# Mutating an antibody Fv against a Hirschia excinuclease ATPase subunit

Target sequence: MKISFKTLATSISSMCVVMAAAAPVAHAKSDIQLYSIEELLASEDFQTRLGDFKFTFGSEVLGTPLGIANVKHATNGIGKTDKSACQWAMISALLALKEEAQKLDGIAVEAIMSTATSADYVSATHYQCLTGHTNSRVLLKGTIVGLNE

Starting antibody: VH: DVQLQESGPSLVKPSQTLSLTCSVTGDSSKIPLVSWIRKFPGNRLEYMGYVTKSGNTGYNPSLKSRISITRDTSKNQYYLDLNSVTTEDTATYYCANRQTVYWGQGTLVTVSA VL: DIVLTQSPATLSVTPGNSVSLSCRASQSVEKFLHWYQQKSHESPRLLIKFANESASGIPSRFSGSGSGTDFTLSINSVETEDFGMYFCQQTAQQLYTFGGGTKLEIK

Folding the sequences together gives this model.
Amino acid sequence: MKISFKTLATSISSMCVVMAAAAPVAHAKSDIQLYSIEELLASEDFQTRLGDFKFTFGSEVLGTPLGIANVKHATNGIGKTDKSACQWAMISALLALKEEAQKLDGIAVEAIMSTATSADYVSATHYQCLTGHTNSRVLLKGTIVGLNE
Amino acid sequence: DVQLQESGPSLVKPSQTLSLTCSVTGDSSKIPLVSWIRKFPGNRLEYMGYVTKSGNTGYNPSLKSRISITRDTSKNQYYLDLNSVTTEDTATYYCANRQTVYWGQGTLVTVSA
Amino acid sequence: DIVLTQSPATLSVTPGNSVSLSCRASQSVEKFLHWYQQKSHESPRLLIKFANESASGIPSRFSGSGSGTDFTLSINSVETEDFGMYFCQQTAQQLYTFGGGTKLEIK
């Protein structure tokens, strides 16, 4: 039964139908989406789970640097909008950054940026999320900071 | 200012446990994390591990089964235990703050029969 | 594990001349690379922090450069008090690591 679909990338105007048995979506493509950090920080989930910990985004480090943390989190996207899945993945990734900071008695994570592609995405207003058929992924890097020594 | 000072035995026999103390005096609020570092006779430095005021630790994988780093915050003291030592553990042992700006003077520990 | 490779292992220099010491990291440490001097029977002394920031009280003849994986400590017009060991250290990730050192000696 599978037509080698691709999917509907080629729109109606320039259609190439590839008929292959279930070219399985095992190689599902991931799209890069940008979502608002401000909206994420205002969400109830963020406020409830992380509102007591400081995160800053961009490239500026103001606290005493203790080290760099890299985290990755994926969320099941089935039954969710891409945005909802990405917000959950982002909150989970921020929780992971907080946990790394707490191992060093860090008080914040600063200079948080997205590392989903080979070029780091630096933004104070948006984060990257890789959206695919079954999951959404957020990859972050940040600088753990502590009190001055 | 802050001072760190190592203390403990200068001679330990193979197979025994090496136990050292780092005492912190002065403004201990500047020492949220203590590191243990050693210098071998060939001038190679090795970061052994750390402990935070809250008790979190991290250890060099090469030492993981033999090392324990602990603290007593009421005494401003930090402790290194290294089990099952061999002559290869002969080194000068230092404690330092997280940023390695403040170092103790170092204590030479010789492991020999 | 981030490995730091320092070169050369030994550097002989006549006082008054300038030298450069190299430190190469096995993976990027960004600017989290620091330089120390250690003279015989002394504790290490911080010279340069975060690749290029001079530590307090360090003579201006010491300077650092680099980011990512390749770093250089420069000593302009070496003085007799500068002879000793020099180490680089990364603090980008625990566990922190040191380079193998460069011995600076009189020619």

The site on this excinuclease ATPase subunit spans strands (Thr64 to Ile68, Lys141), a helix (Glu100, Gln102 to Leu104) and loops (Asp105, Leu147 to Glu149). Numbering is sequential along each chain, not by an antibody scheme. All structures and binding changes come from a model's predictions, not from measurement. Each trial is compared with the incumbent, the best design so far.

## Heavy-chain R98N

Arg98 in CDR-H3 salt-bridges target Glu149, touches Leu66 and hydrogen-bonds to Leu104's backbone. Is R98N predicted to be enhancing, neutral or detrimental?

Neutral, so the incumbent stays. Asparagine keeps the Leu66 contact and bonds to target Pro65's backbone, perhaps offsetting the lost salt bridge.

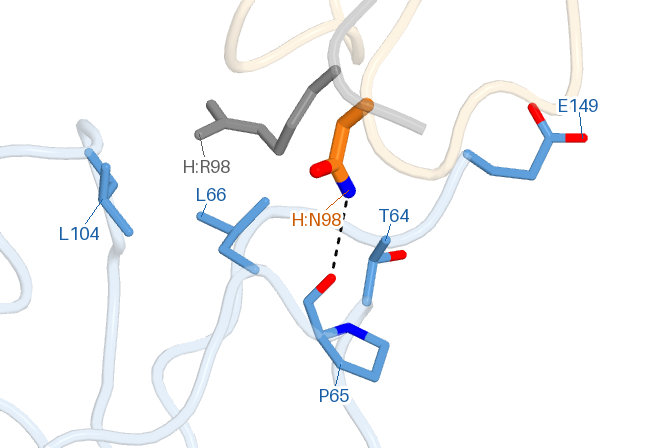
Heavy-chain R98N (old side chain gray, new orange) with target Pro65, Leu66, Leu104 and Glu149 (blue). Dashes in these pictures mark polar contacts in a single prediction; the text counts only contacts that most of the models share.

## Heavy-chain R98D, light-chain A92G

Arg98 pairs with target Glu149, while Ala92 in CDR-L3 bonds backbone to backbone with target Ile68. Would these mutations tighten or loosen the predicted grip?

Loosen it greatly, and both are dropped. Glycine preserves the backbone bond, but aspartate retains only Leu66. Repulsion from Glu149 is plausible, though neither mutation is isolated.

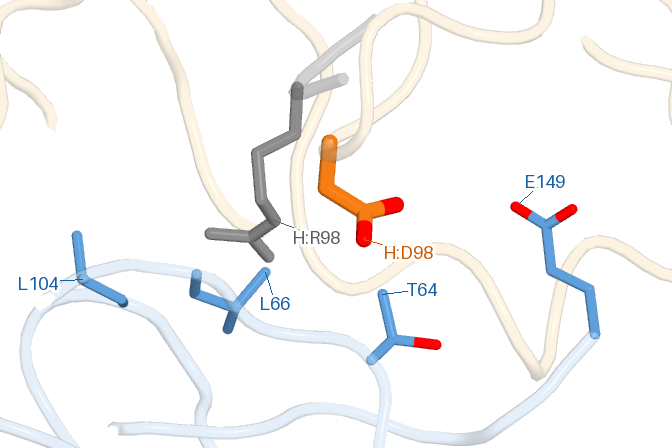
Heavy-chain R98D with target Leu66, Leu104 and Glu149.

## Heavy-chain T52V, S54N, N97G, Q99Y

Thr52 and Ser54 in CDR-H2 hydrogen-bond to target Asp105. In CDR-H3, Asn97 bonds to Glu149 and Gln99 to Pro65's backbone. Does modelled binding get worse or better?

Worse, so the incumbent stands. The antibody sits differently: Val52 and Asn54 meet target Gln102, Tyr99 meets Leu66 and Asp105, and Gly97 makes no lasting contact. Losing the original polar anchors may explain the shift.

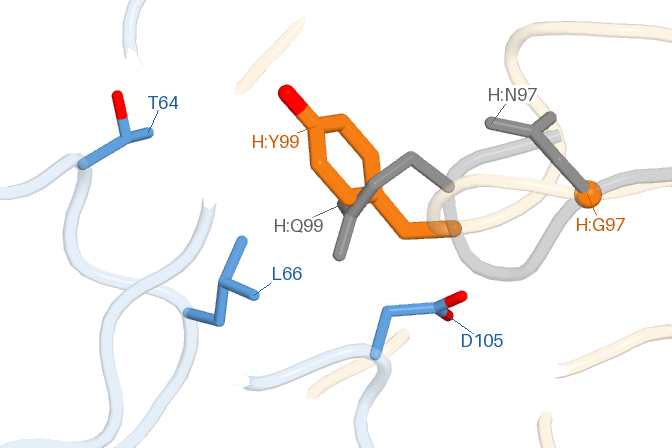
Heavy-chain Q99Y and N97G with target Thr64, Leu66 and Asp105, the old binder laid onto the new pose.

## Light-chain F32R

Phe32 in CDR-L1 rests on target Pro65, Gly67 and Ile68. Does F32R hurt predicted binding?

Yes, severely, and it is discarded. The model cannot place the antibody reliably, probably because a charged group suits this nonpolar patch poorly.

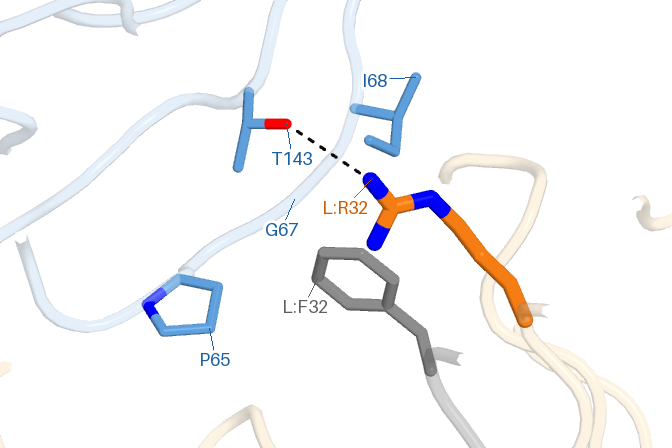
Light-chain F32R with target Pro65, Gly67 and Ile68.

## Heavy-chain T52K, light-chain E30A

Thr52 touches target Leu104 and bonds to Asp105. Glu30 in CDR-L1 touches Ile68 and salt-bridges Lys141. Is this pair a good or bad idea for binding?

A bad one: predicted binding drops sharply, and neither is kept. No dependable arrangement emerges. Lysine may be too long for threonine's place, but E30A could share the blame.

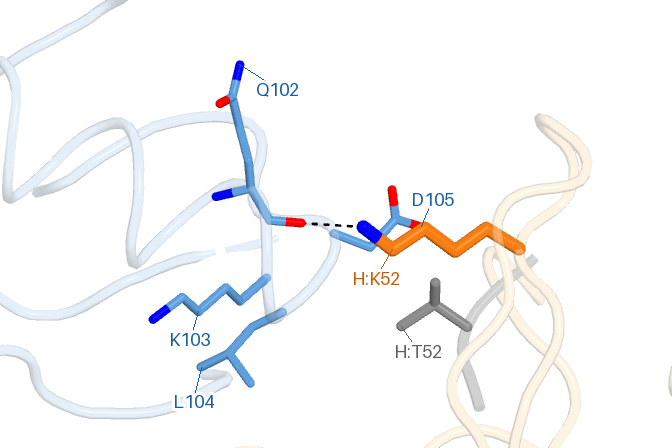
Heavy-chain T52K with target Lys103, Leu104 and Asp105.

## Light-chain F32K, A92F

Phe32 covers the patch around target Pro65, and Ala92 bonds to Ile68's backbone. What is the predicted effect?

Negative, and strongly so, leaving the incumbent in place. The binding position becomes uncertain. Charge on the nonpolar patch is again suspect, obscuring any effect of Phe92.

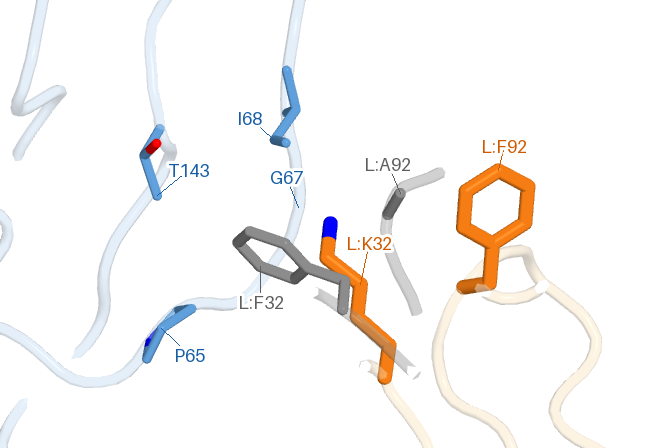
Light-chain F32K and A92F with target Pro65, Gly67 and Ile68.

## Heavy-chain S54L, light-chain F32L

Ser54 hydrogen-bonds to target Asp105, and Phe32 lies over Pro65, Gly67 and Ile68. Would you classify the predicted effect as enhancing, neutral or detrimental?

Neutral, and the pair is not adopted. Leu54 keeps a backbone bond to Asp105, and Leu32 covers the same patch, suggesting that a hydrophobic side chain suffices there without a ring.

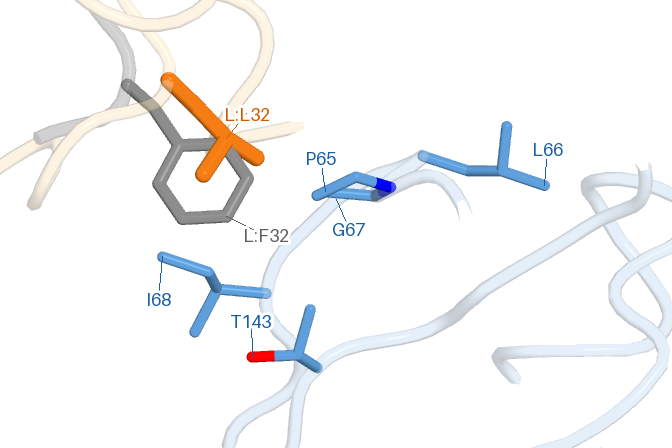
Light-chain F32L with target Pro65, Gly67 and Ile68.

## Light-chain F32N

Here Phe32, still against target Pro65, Gly67 and Ile68, changes alone. Would the modelled grip tighten or loosen?

It loosens greatly, and F32N is dropped. The model finds no convincing placement. Asparagine is uncharged and near leucine in size, so polarity itself seems the problem.

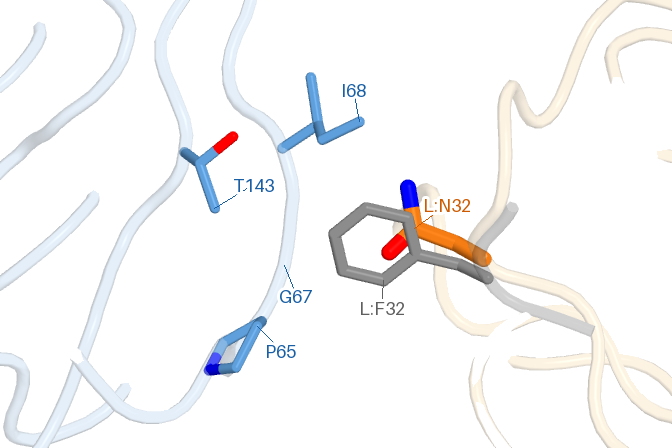
Light-chain F32N with target Pro65, Gly67 and Ile68.

## Heavy-chain Q99F, light-chain Q94R

Gln99 bonds to target Pro65's backbone, while Gln94 in CDR-L3 only grazes Leu104. Is binding expected to get worse or better?

Better, and this becomes the incumbent. Phe99 lies against target Thr64, Leu66 and Glu149. Arg94 reaches Leu104 and Lys103, despite sharing the lysine's charge. Added packing from either or both may outweigh heavy-chain Asn97's lost bond to Glu149.

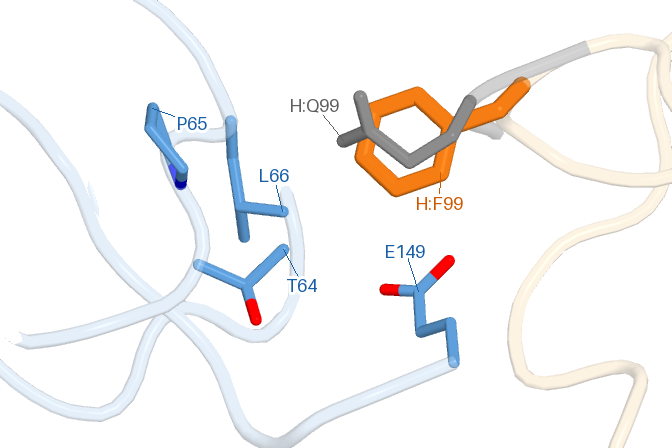
Heavy-chain Q99F with target Thr64, Leu66 and Glu149.

## Light-chain E30Q, A92I

Glu30 salt-bridges target Lys141, and Ala92 touches Ile68 and bonds to its backbone. Does this pair hurt modelled binding?

No, it is essentially unchanged, as is the incumbent. Gln30 only brushes Ile68 and Lys141, while Ile92 keeps alanine's contacts. The salt bridge appears dispensable.

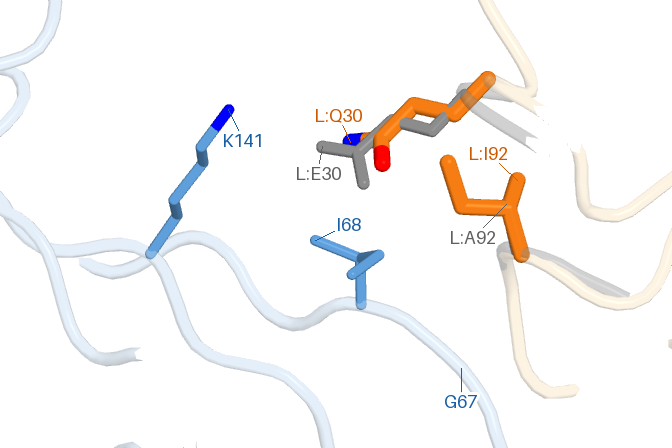
Light-chain A92I and E30Q with target Ile68 and Lys141.

## Heavy-chain P32R

Pro32 in CDR-H1 touches target Glu149. Is P32R a good or bad idea for binding?

A good one: predicted affinity rises, and it joins the incumbent. Arginine touches Leu147 and Glu149 and hydrogen-bonds to Asn148's backbone. Its reach along the target's acidic tail probably explains the gain, although light-chain Tyr96 loses its bond to Leu66's backbone.

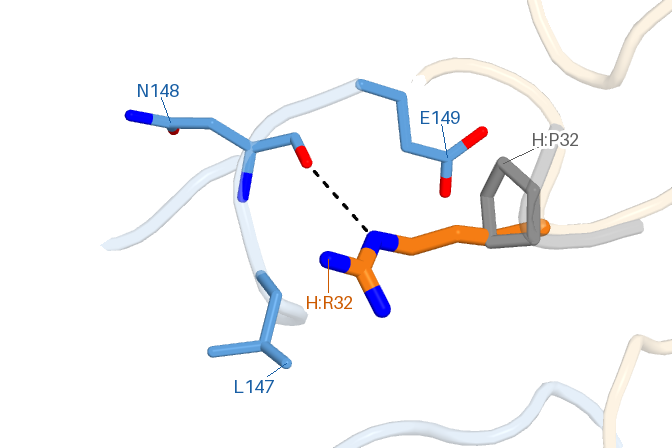
Heavy-chain P32R with target Leu147, Asn148 and Glu149.

## Heavy-chain T100G, light-chain E30D, F32L, S54L

Thr100 in CDR-H3 and Ser54 in CDR-L2 make no consistent target contact. Glu30 pairs with target Lys141, and Phe32 covers the Pro65 patch. What is the predicted effect?

Positive, and all are carried forward. Asp30 touches Ile68 without the salt bridge, Leu32 keeps the patch, and Gly100 and Leu54 stay clear. Light-chain Tyr96 regains its bond, and the backbone of heavy-chain Lys53 bonds to target Asp105. These contacts single out no mutation as the cause.

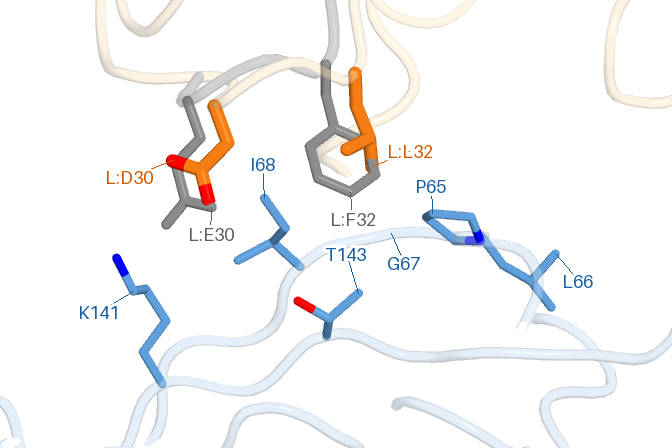
Light-chain F32L and E30D with target Pro65, Ile68 and Lys141.

## Heavy-chain T52R, F99L

Thr52 meets target Leu104 and Asp105, while Phe99 meets Thr64, Leu66 and Glu149. Is the predicted effect enhancing, neutral or detrimental?

Highly detrimental, so both are discarded. Arg52 salt-bridges Asp105, but neighboring Tyr50 and Lys53 lose their contacts, and Leu99 disengages. Crowding in CDR-H2, lost packing in CDR-H3, or both could be responsible.

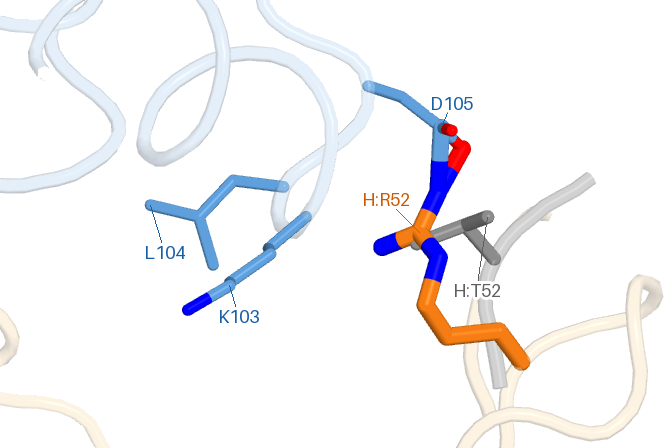
Heavy-chain T52R with target Lys103, Leu104 and Asp105.

## Light-chain R94E, Y96H

In CDR-L3, Arg94 touches target Lys103 and Leu104, and Tyr96 bonds to Leu66's backbone. Would the predicted grip tighten or loosen?

Neither, likely, and the incumbent remains. Glu94 sits near the like-charged target Glu100, and His96 makes no stable contact. The original contacts seem to contribute little.

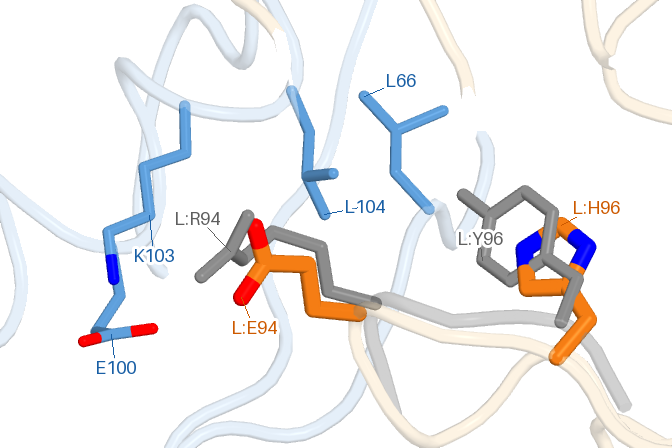
Light-chain R94E and Y96H with target Leu66, Glu100, Lys103 and Leu104.

## Heavy-chain Y50G, S54I, F99L, light-chain Y96K

Tyr50 in CDR-H2 touches target Leu104 and bonds to Lys103's backbone. Ser54 holds Asp105, while Phe99 and Tyr96 both meet Leu66. Does modelled binding get worse or better?

Far worse, and none is kept. No new residue holds a contact, and heavy-chain Arg32, Thr52 and Lys53 lose hydrogen bonds. The damage is too widespread to assign to one mutation.

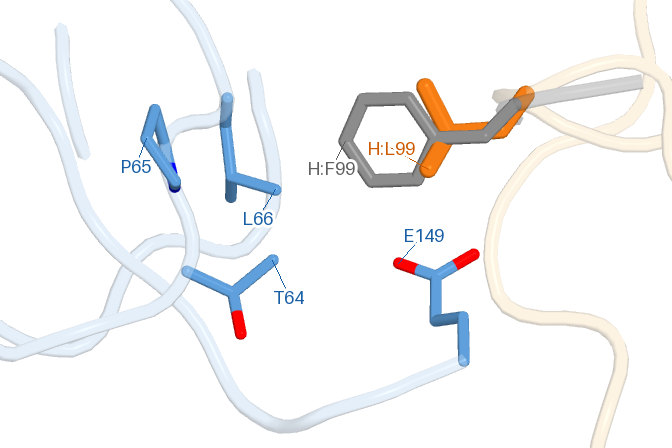
Heavy-chain F99L with target Thr64, Leu66 and Glu149.

## Light-chain A92S

Ala92 bonds backbone to backbone with target Ile68. Does A92S hurt predicted binding?

No, it is about level, so alanine stays. Serine keeps the bond, which probably depends little on the side chain.

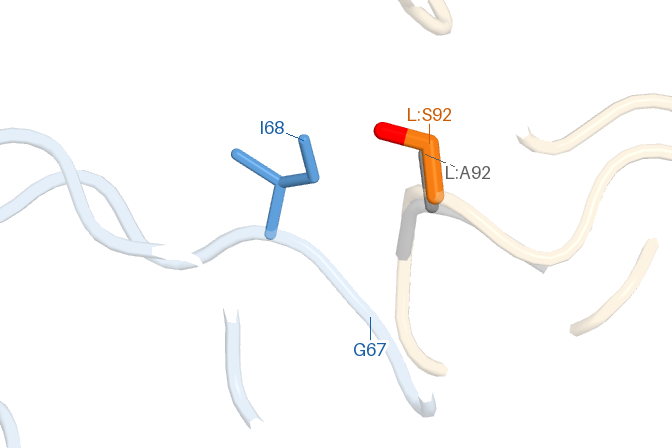
Light-chain A92S with target Gly67 and Ile68.

## The final design

The best design carries heavy-chain P32R, Q99F and T100G with light-chain E30D, F32L, S54L and Q94R. It is predicted to bind far better than the start, with a confidently modelled interface.

Final sequence: VH: DVQLQESGPSLVKPSQTLSLTCSVTGDSSKIRLVSWIRKFPGNRLEYMGYVTKSGNTGYNPSLKSRISITRDTSKNQYYLDLNSVTTEDTATYYCANRFGVYWGQGTLVTVSA VL: DIVLTQSPATLSVTPGNSVSLSCRASQSVDKLLHWYQQKSHESPRLLIKFANELASGIPSRFSGSGSGTDFTLSINSVETEDFGMYFCQQTAQRLYTFGGGTKLEIK

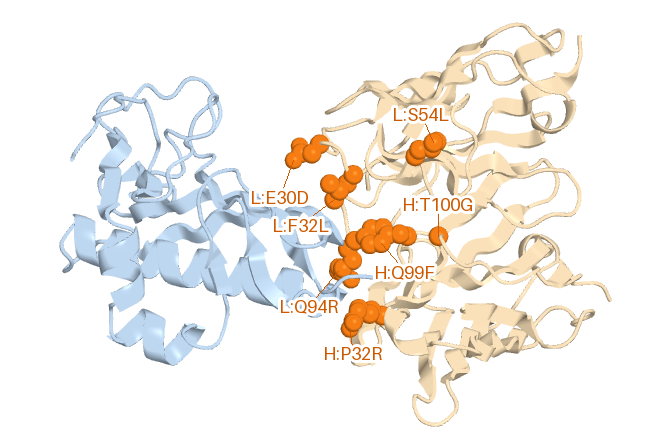
The final complex, with the target pale blue, the binder pale orange and the side chains that differ from the start as orange spheres.

## What this target wants

The predictions favor phenylalanine or leucine at light-chain 32, over target Pro65, Gly67 and Ile68, and arginine at heavy-chain 32, along the target's tail. With less certainty, since these positions never change alone, they favor heavy-chain Phe99 against target Leu66, Tyr50 against Leu104, and a small hydrogen-bonding Thr52 beside Asp105.

Light-chain 92 accepts alanine, serine or isoleucine, and light-chain 30, 94 and 96 also allow some variation. The salt bridges to target Lys141 and Glu149 each appear replaceable.

Above all, the predictions argue against polar or charged residues at light-chain 32. Long basic side chains at heavy-chain 52, aspartate at 98 and leucine at 99 also warrant caution, though each appears only alongside other mutations.